# Fitting a minibinder to Cyclin T1

Target, Cyclin T1: MEGERKNNNKRWYFTREQLENSPSRRFGVDSDKELSYRQQAANLLQDMGQRLNVSQLTINTAIVYMHRFYMIQSFTQFHRYSMAPAALFLAAKVEEQPKKLEHVIKVAHTCLHPQESLPDTRSEAYLQQVQDLVILESIILQTLGFELTIDHPHTHVVKCTQLVRDCTMSQTGKGTESQLL

Starting binder, 72 residues: MKKKTYKEVLELIQKFMNKTGSKLSPSNVRLALALMSKGVDEETFERNLRKYVKDPEELEELKKLYRFVYSQ

Folding the sequences together gives this model.
């Protein structure tokens, strides 16, 4: 029988066929909707990151985590707005700008529910949000195989729309493999 | 020897998992990562892990991970 896949540093290189047959496609999410979901997640990460006062580098790292995560897992199983706070919380620690979990949850609430009052941190609902975020963080670690150090190109200290575009090789030609996406 | 950062500990954890093929629970690895990034000694590390890790084989593997991280 074949051994474990002995691929080296190419885990995050994807062919066009792999990009077109992402896990979400198997659950009825077409390519246009998947791109929209990826952009919505990146937009939320940008908004939360600015409110948390983390670097653009940290925001971009969280965006890469989300992109890589959804090459393995489906948007129908893991909602983008639940995953984004967990990804940012983790990216902040990796990029040495850790933020308190309570602050991340409150900022996420403000971004997603601007007309609602902040949750009571003593409430059962808040405690459940804490537990859910920690669980999602563990799932990111597992899904990405603990490979969380991202080598950003020097020119990608820009807006998230630029980062998403740069990660998709399909816009400029027929790349058979690309790093990240 | 300098205290290891969160990122440095994480990279060593990845190396250990790849080298050994360990099947550690992600939630327990997350706890180990947090403890090691704070620089706790092995006794404190084990004491805190015993609160959550019930499988003796997994606890022993996590102690091996600690020793690997701090042997580097």
């Amino acid at each position: 029988m074949e051994g474990e896949r002995k691929n080296n540093n190419k885990r995050w290189y994807f062919t066009r066929e792999q990009l077109e047959n992402s896990p979400s496609r198997r659950f009825g999410v077409d390519s246009d909707k998947e791109l929209s979901y990826r952009q919505q997640a990146a937009n939320l990460l940008q908004d939360m990151g600015q409110r948390l006062n983390v670097s653009q580098l940290t925001i971009n790292t969280a965006i890469v985590y989300m992109h890589r995560f959804y090459m393995i897992q489906s948007f129908t199983q893991f909602h983008r707005y639940s995953m984004a706070p967990a990804a940012l919380f983790l990216a902040a620690k990796v990029e040495e700008q850790p933020k308190k979990l309570e602050h991340v949850i409150k900022v996420a609430h403000t971004c997603l529910h601007p007309q609602e009052s902040l949750p009571d941190t003593r409430s059962e609902a808040y405690l459940q949000q804490v537990q859910d975020l920690v669980i999602l963080e563990s799932i990111i670690l597992q899904t990405l195989g603990f490979e969380l150090t991202i080598d950003h190109p020097h020119t990608h200290v820009v807006k998230c729309t630029q980062l998403v575009r740069d990660c998709t090789m399909s816009q400029t030609g027929k790349g058979t493999e690309s790093q990240l996406l | 020897m300098k205290k290891k950062t969160y990122k440095e500990v994480l990279e060593l954890i990845q190396k250990f998992m790849n080298k050994t093929g360990s099947k550690l629970s992600p939630s327990n690895v997350r706890l180990a990562l947090a403890l090691m990034s704070k620089g706790v000694d092995e006794e404190t590390f084990e004491r805190n892990l015993r609160k959550y890790v019930k499988d003796p084989e997994e606890l022993e593997e996590l102690k091996k991970l600690y020793r690997f991280v701090y042997s580097q």

The target site combines helical residues, including Leu90, Lys93, Val94, Val134, Glu137 and Leu141, with a loop containing Phe146 through Thr149. The binder meets it with two helices. The first presents Tyr6, Lys7, Leu10, Glu11 and Gln14, and the second Pro26, Val29 and Arg30.

All structures and outcomes here are computed, and none has been measured. Each step makes changes to the best binder so far, called the parent, and is compared with it.

## 1. Tyr6Lys and Glu11Leu

Briefly: what do Tyr6Lys and Glu11Leu do to predicted binding?

Result: They impair it severely.

No reliable pose emerges. In the parent, Tyr6 rests against target Leu90, Lys93 and Val94, while Glu11 hydrogen-bonds to target Thr149. Lysine would bring positive charge near Lys93, and leucine cannot make that bond. Either could matter, and the starting design stays.

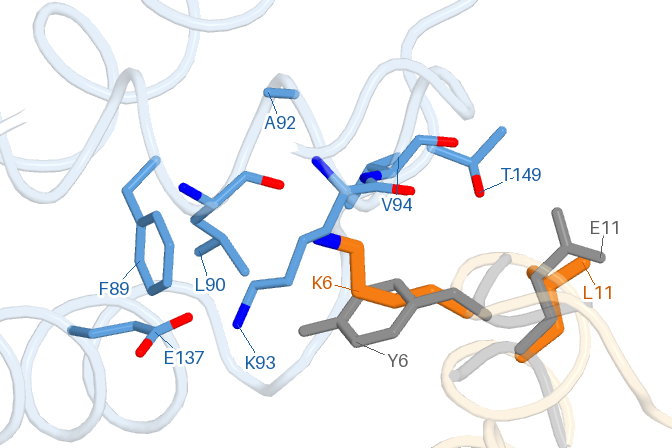
Tyr6Lys and Glu11Leu laid onto the parent's pose near target Lys93, Val94 and Thr149, with old side chains gray, new ones orange and target residues blue. Throughout, dashed lines are the polar contacts of just the one model drawn; the text follows the consensus of the predictions, so the two can differ.

## 2. Lys7Tyr, Ile13Phe and Arg30Phe

Up, down or flat: predicted binding after Lys7Tyr, Ile13Phe and Arg30Phe?

Result: Far down.

The variant cannot be placed with confidence. The parent's Lys7 touches target Thr149, Ile13 grazes Phe146, and Arg30 forms a salt bridge with Glu137. Phenylalanine cannot supply that bridge, though crowding by any of the new rings is also possible.

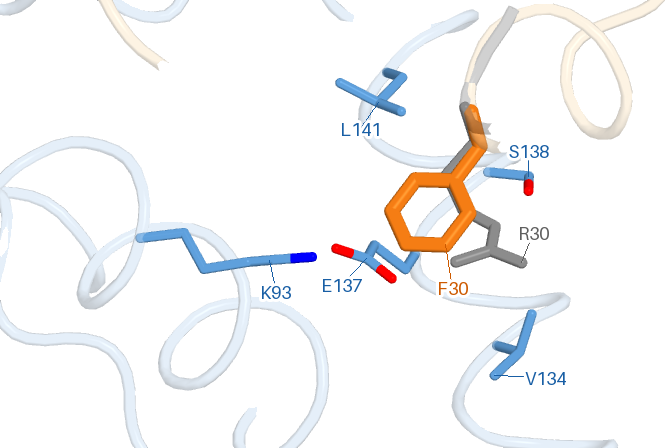
Arg30Phe overlaid on the parent's pose beside target Val134, Glu137 and Leu141.

## 3. Tyr6Trp, Lys7Glu and Ser27Val

True or false: with Tyr6Trp, Lys7Glu and Ser27Val, the binder is predicted to bind less well than the parent.

Result: True, much less well.

Again the pose is uncertain. Tryptophan may be too large for Tyr6's place, and Glu7 would put an acid near target Glu95. Ser27 only brushes target Ser138, so valine has little contact to disrupt.

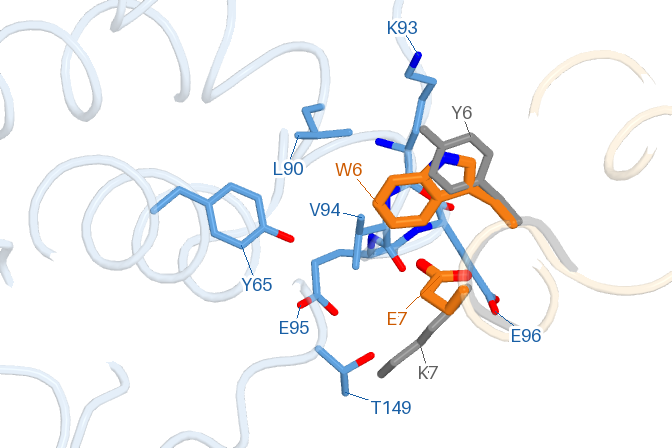
Tyr6Trp and Lys7Glu overlaid on the parent's pose near target Lys93, Val94 and Glu95.

## 4. Leu10Met, Gln14Glu and Met17Lys

Is predicted binding impaired by Leu10Met, Gln14Glu and Met17Lys?

Result: Yes, badly.

No dependable complex is found. All three original residues border target Phe146, with Leu10 also touching Leu148 and Gln14 touching Glu147. New charges around a hydrophobic ring, including an acid beside Glu147, are a plausible cost.

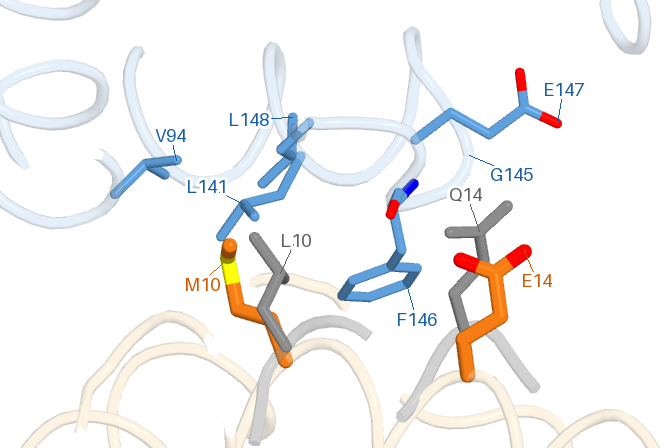
Leu10Met and Gln14Glu by target Phe146, Glu147 and Leu148.

## 5. Phe16Trp and Ser27Ile

Classify the predicted effect of Phe16Trp and Ser27Ile on binding: increased, decreased or unchanged?

Result: Increased.

Where serine hardly reached target Ser138, Ile27 lies against both Ser138 and Val134. Binder Ile13 also settles onto target Phe146. The added nonpolar contact probably helps, although position 16, which has no steady target contact before or after, could act through the fold. Both changes carry forward.

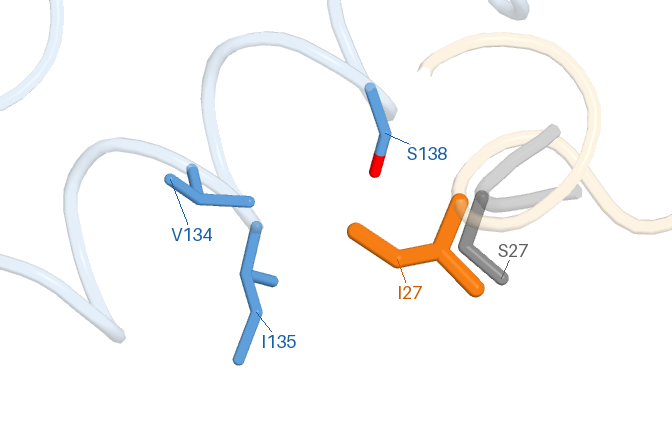
Ser27Ile beside target Val134, Ile135 and Ser138.

## 6. Leu10Val and Val29Ile

Briefly: what do Leu10Val and Val29Ile do to predicted binding?

Result: They have no real effect.

One side chain shrinks and the other grows, yet both still touch target Phe146, and Val10 retains Leu148. Binder Leu33 gains target Leu141 while Ile27 loses Ser138, perhaps an even trade. The parent stays.

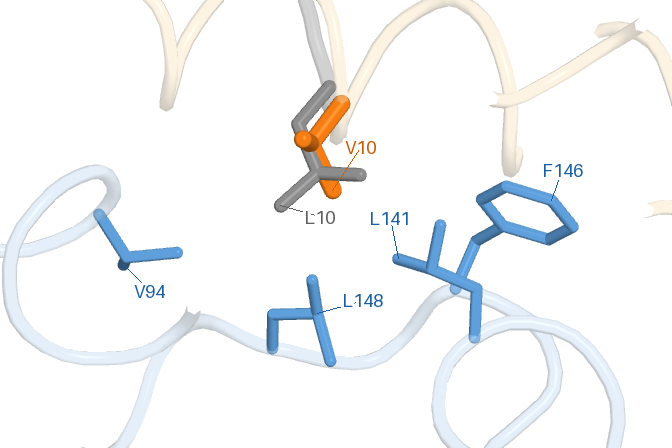
Leu10Val next to target Phe146 and Leu148.

## 7. Leu10Ile, Val29Thr and Arg30Asp

Up, down or flat: predicted binding after Leu10Ile, Val29Thr and Arg30Asp?

Result: Sharply down.

Ile10 and Thr29 keep their partners, though threonine brings a polar group to target Phe146. Asp30 replaces the salt bridge to target Glu137 with like charges close together, and both it and Ile27 lose Val134. Despite new contacts elsewhere, the charge reversal is the likeliest cause.

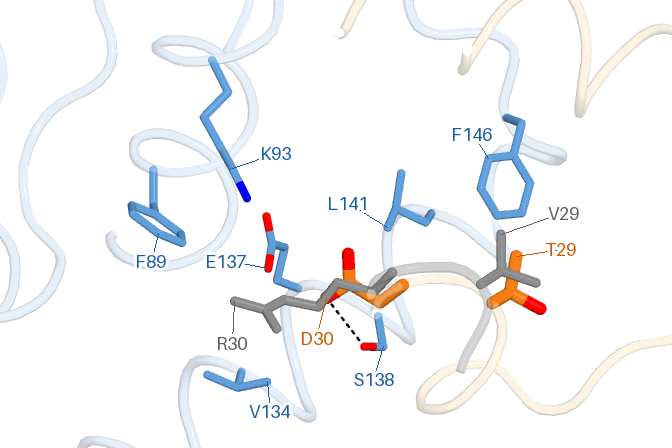
Arg30Asp and Val29Thr near target Glu137, Leu141 and Phe146.

## 8. Lys7Arg, Met17Leu and Ala34Asp

True or false: with Lys7Arg, Met17Leu and Ala34Asp, predicted binding falls below the parent's.

Result: False; it improves.

Arg7 keeps target Thr149 and adds a salt bridge to Glu95. Leu17 presses against Phe146, which methionine only skimmed. Asp34 pairs with target Lys93, where alanine had no steady contact. Each suits its partner, so the credit cannot be divided. All three enter the new parent.

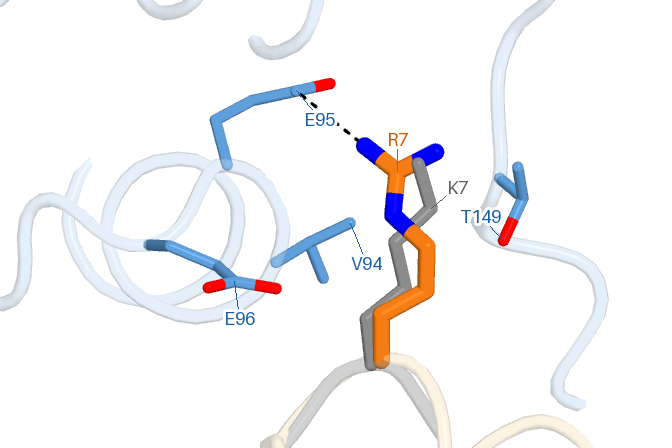
Lys7Arg near target Glu95 and Thr149.

## 9. Gln14Leu and Asp34Glu

Is predicted binding impaired by Gln14Leu and Asp34Glu?

Result: Yes, impaired.

Leu14 keeps target Phe146 and Glu147. Glu34 still pairs with Lys93, but the longer acid also approaches target Glu137. Binder Pro26 and Ile27 lose Ser138, and Ile27 loses Val134, suggesting that repulsion may unseat the second helix. The parent stands.

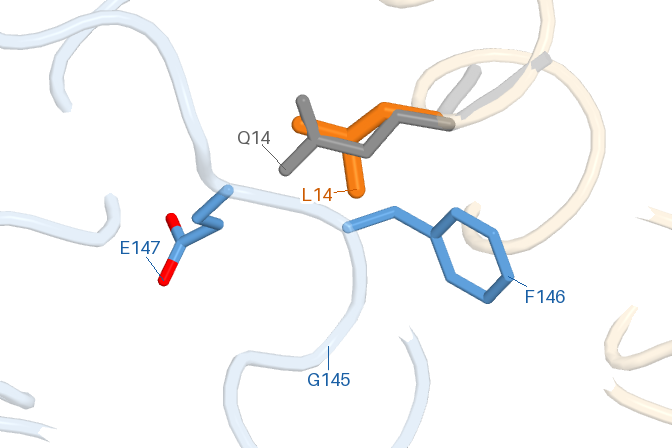
Gln14Leu beside target Phe146 and Glu147.

## 10. Arg7Leu, Glu11Ser and Val29Ile

Classify the predicted effect of Arg7Leu, Glu11Ser and Val29Ile on binding: increased, decreased or unchanged?

Result: Essentially unchanged.

Leu7 gives up target Glu95 and Thr149 for Val94, Ser11 loses the hydrogen bond to Thr149, and Ile29 stays on Phe146. Hydrophobic contact may compensate, so those polar links appear dispensable here. Nothing carries forward.

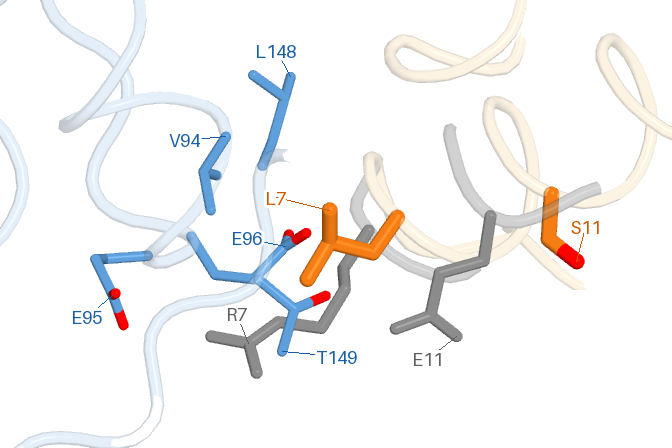
Arg7Leu and Glu11Ser near target Val94, Glu95 and Thr149.

## 11. Leu10Val, Gln14Arg and Ser25Pro

Briefly: what do Leu10Val, Gln14Arg and Ser25Pro do to predicted binding?

Result: They improve it.

The contacts do not explain why. Val10 and Arg14 keep their predecessors' partners, and position 25 still has no steady target contact. Arginine may complement target Glu147, although no salt bridge appears, or proline may stiffen the loop before the second helix. This becomes the parent.

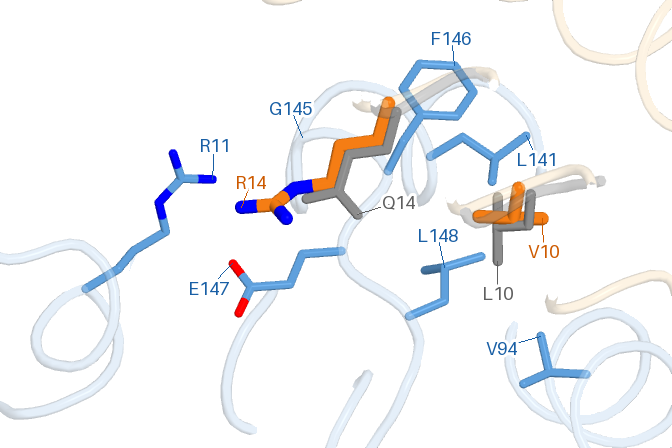
Gln14Arg and Leu10Val around target Phe146, Glu147 and Leu148.

## 12. Arg7Val and Arg30Met

Up, down or flat: predicted binding after Arg7Val and Arg30Met?

Result: Down.

Val7 trades target Glu95 and Thr149 for Val94. Met30 still touches Glu137, Ser138 and Leu141, but loses Val134 and the salt bridge. Binder Tyr6 gains hydrogen bonds while other contacts fall away. Since step 10 tolerates a similar trade at position 7, suspicion falls on Met30.

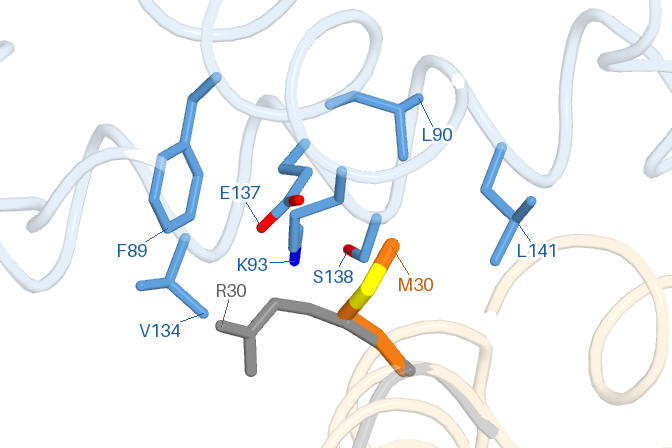
Arg30Met among target Val134, Glu137, Ser138 and Leu141.

## 13. Arg30Tyr and Leu33Tyr

True or false: with Arg30Tyr and Leu33Tyr, the binder is expected to bind less well than the parent.

Result: True, by a wide margin.

Tyr30 keeps arginine's packing but swaps the salt bridge with target Glu137 for a hydrogen bond. Tyr33 retains Leu141 and hydrogen-bonds to Lys93. However, binder Tyr6 loses target Leu90 and Val94, and Pro26 loses Ser138. The bulky rings may be propping the interface open.

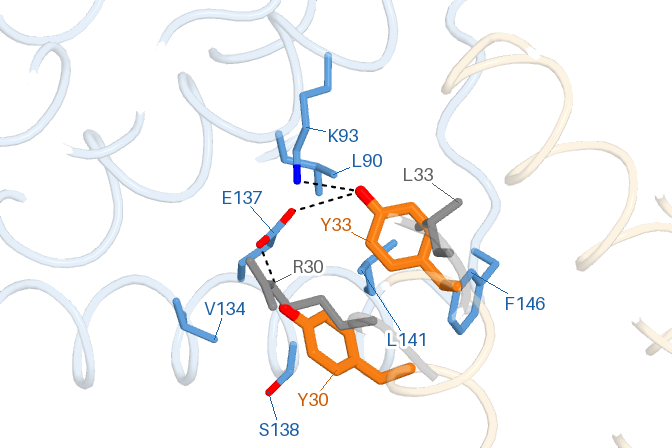
Arg30Tyr and Leu33Tyr near target Lys93, Glu137 and Leu141.

## 14. Val10Met, Glu11Gln and Val29Trp

Is predicted binding impaired by Val10Met, Glu11Gln and Val29Trp?

Result: Yes, heavily.

Met10 and Trp29 both still touch target Phe146, but their added bulk may crowd it. Gln11 loses the hydrogen bond to Thr149, a loss tolerated in step 10. Binder Arg7 shifts from Thr149 to the backbone of target Val94, and Thr5 and Ile27 shed contacts.

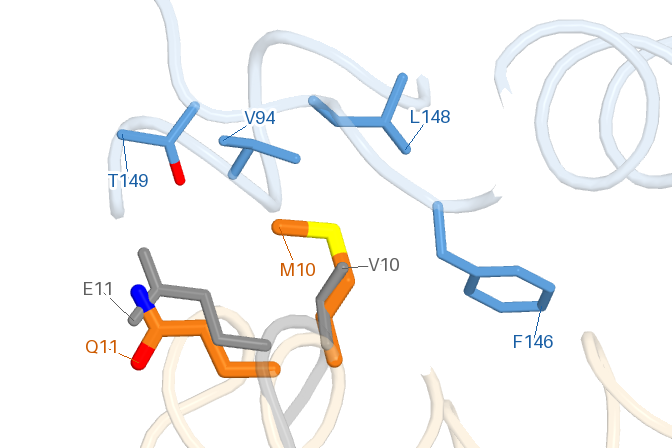
Val10Met and Glu11Gln by target Phe146, Leu148 and Thr149.

## 15. Val10Met, Leu33Met and Asp34Lys

Classify the predicted effect of Val10Met, Leu33Met and Asp34Lys on binding: increased, decreased or unchanged?

Result: Decreased.

Met10 keeps target Leu148, but it and binder Ile13 lose Phe146, which Met33 now reaches alongside Leu141. Lys34 forfeits the salt bridge to target Lys93. Disturbed packing and the lost charge pair could both contribute. The parent remains.

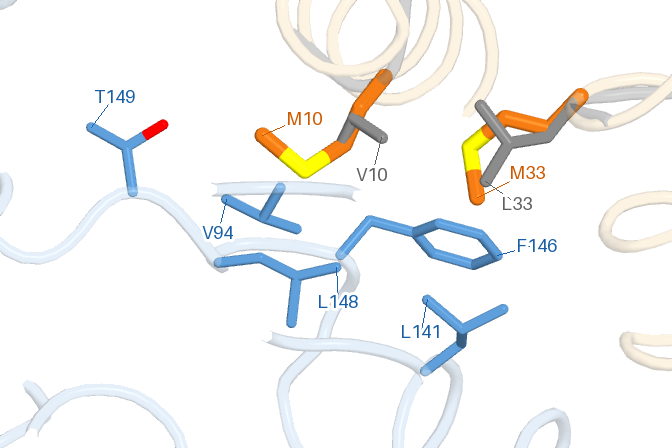
Val10Met and Leu33Met around target Leu141, Phe146 and Leu148.

## 16. Arg7Leu, Glu11Asp and Pro26Lys

Briefly: what do Arg7Leu, Glu11Asp and Pro26Lys do to predicted binding?

Result: They leave it much the same.

Leu7 exchanges target Glu95 and Thr149 for Val94 and Leu148. The shorter Asp11 scarcely reaches Thr149, and Lys26 keeps Gln142 while trading Ser138 for Phe146. Gains and losses seem to balance, and the parent is kept.

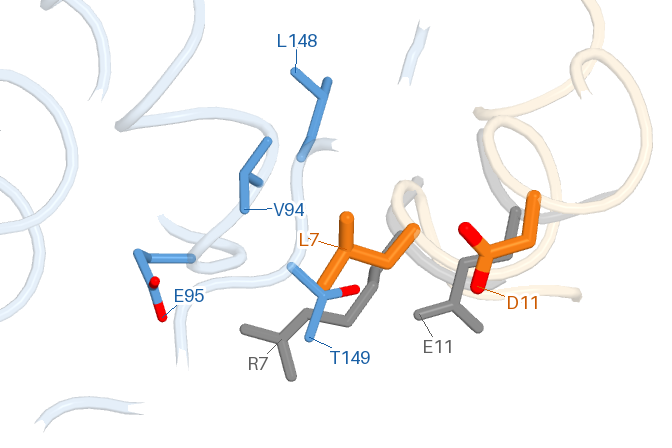
Arg7Leu and Glu11Asp near target Val94, Leu148 and Thr149.

## 17. Arg14Gln and Val29Ile

Up, down or flat: predicted binding after Arg14Gln and Val29Ile?

Result: About flat.

Gln14 touches target Phe146 and Glu147 just as arginine does, and Ile29 stays on Phe146. This weakens the idea that Arg14's charge explains step 11, unless isoleucine offsets its loss. Neither change is adopted.

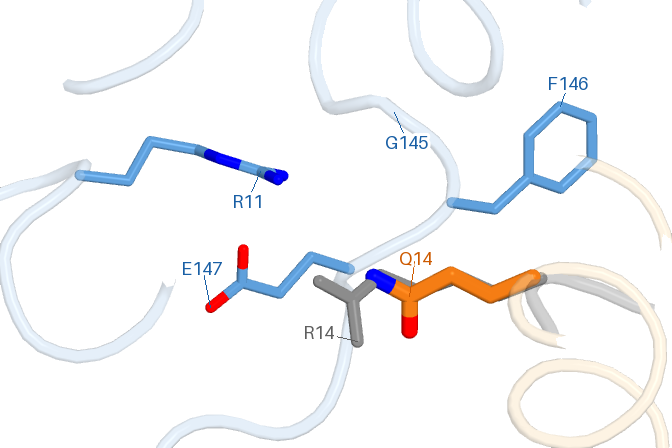
Arg14Gln beside target Phe146 and Glu147.

## 18. Tyr6Glu, Val10Gly and Arg14Trp

True or false: with Tyr6Glu, Val10Gly and Arg14Trp, predicted binding is weaker than the parent's.

Result: True, far weaker.

No trustworthy pose remains. Glu6 removes the ring from target Leu90 and Val94, Gly10 leaves no side chain for Phe146 and Leu148 and may loosen the helix, and Trp14 adds bulk by Glu147. Any of these could be responsible.

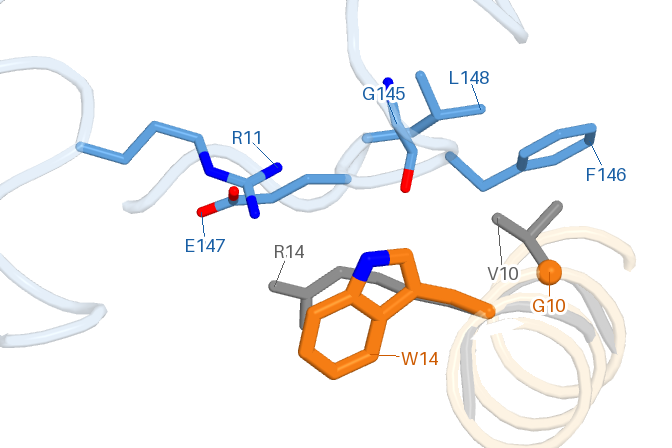
Arg14Trp and Val10Gly overlaid on the parent's pose near target Phe146, Glu147 and Leu148.

## The resulting design

The best design comes from step 11. It has a confidently modelled interface and is predicted to bind far better than the start, carrying Lys7Arg, Leu10Val, Gln14Arg, Phe16Trp, Met17Leu, Ser25Pro, Ser27Ile and Ala34Asp.

Final binder: MKKKTYREVVELIRKWLNKTGSKLPPINVRLALDLMSKGVDEETFERNLRKYVKDPEELEELKKLYRFVYSQ

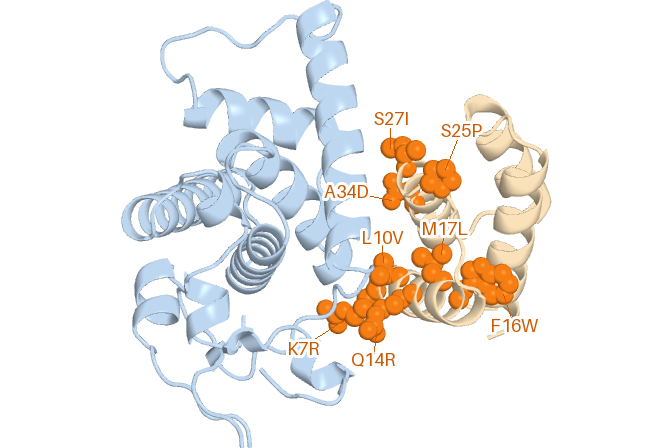
The final complex, with the target pale blue, the binder pale orange and side chains that differ from the start as orange spheres.

## What Cyclin T1 wants from a binder

Because changes come in groups, these preferences are inferences. The predictions favor surrounding target Phe146 with modest aliphatic side chains: valine or leucine at binder position 10, isoleucine at 13, leucine at 17, and valine or isoleucine at 29. Glutamine or arginine suits position 14. Ile27 covers target Val134 and Ser138, and Leu33 covers Leu141.

They also favor keeping binder Tyr6 against target Leu90, Lys93 and Val94, and Arg30 paired with target Glu137. Every variant replacing either fares worse. The short acid Asp34 complements target Lys93 without crowding Glu137. There is more freedom at binder position 7 (arginine or leucine), 11 (glutamate, aspartate or serine) and 26 (proline or lysine).

The predictions argue against methionine or glycine at position 10, large rings at 29, 30 or 33, new charges that face like charges, and glutamate or lysine at 34.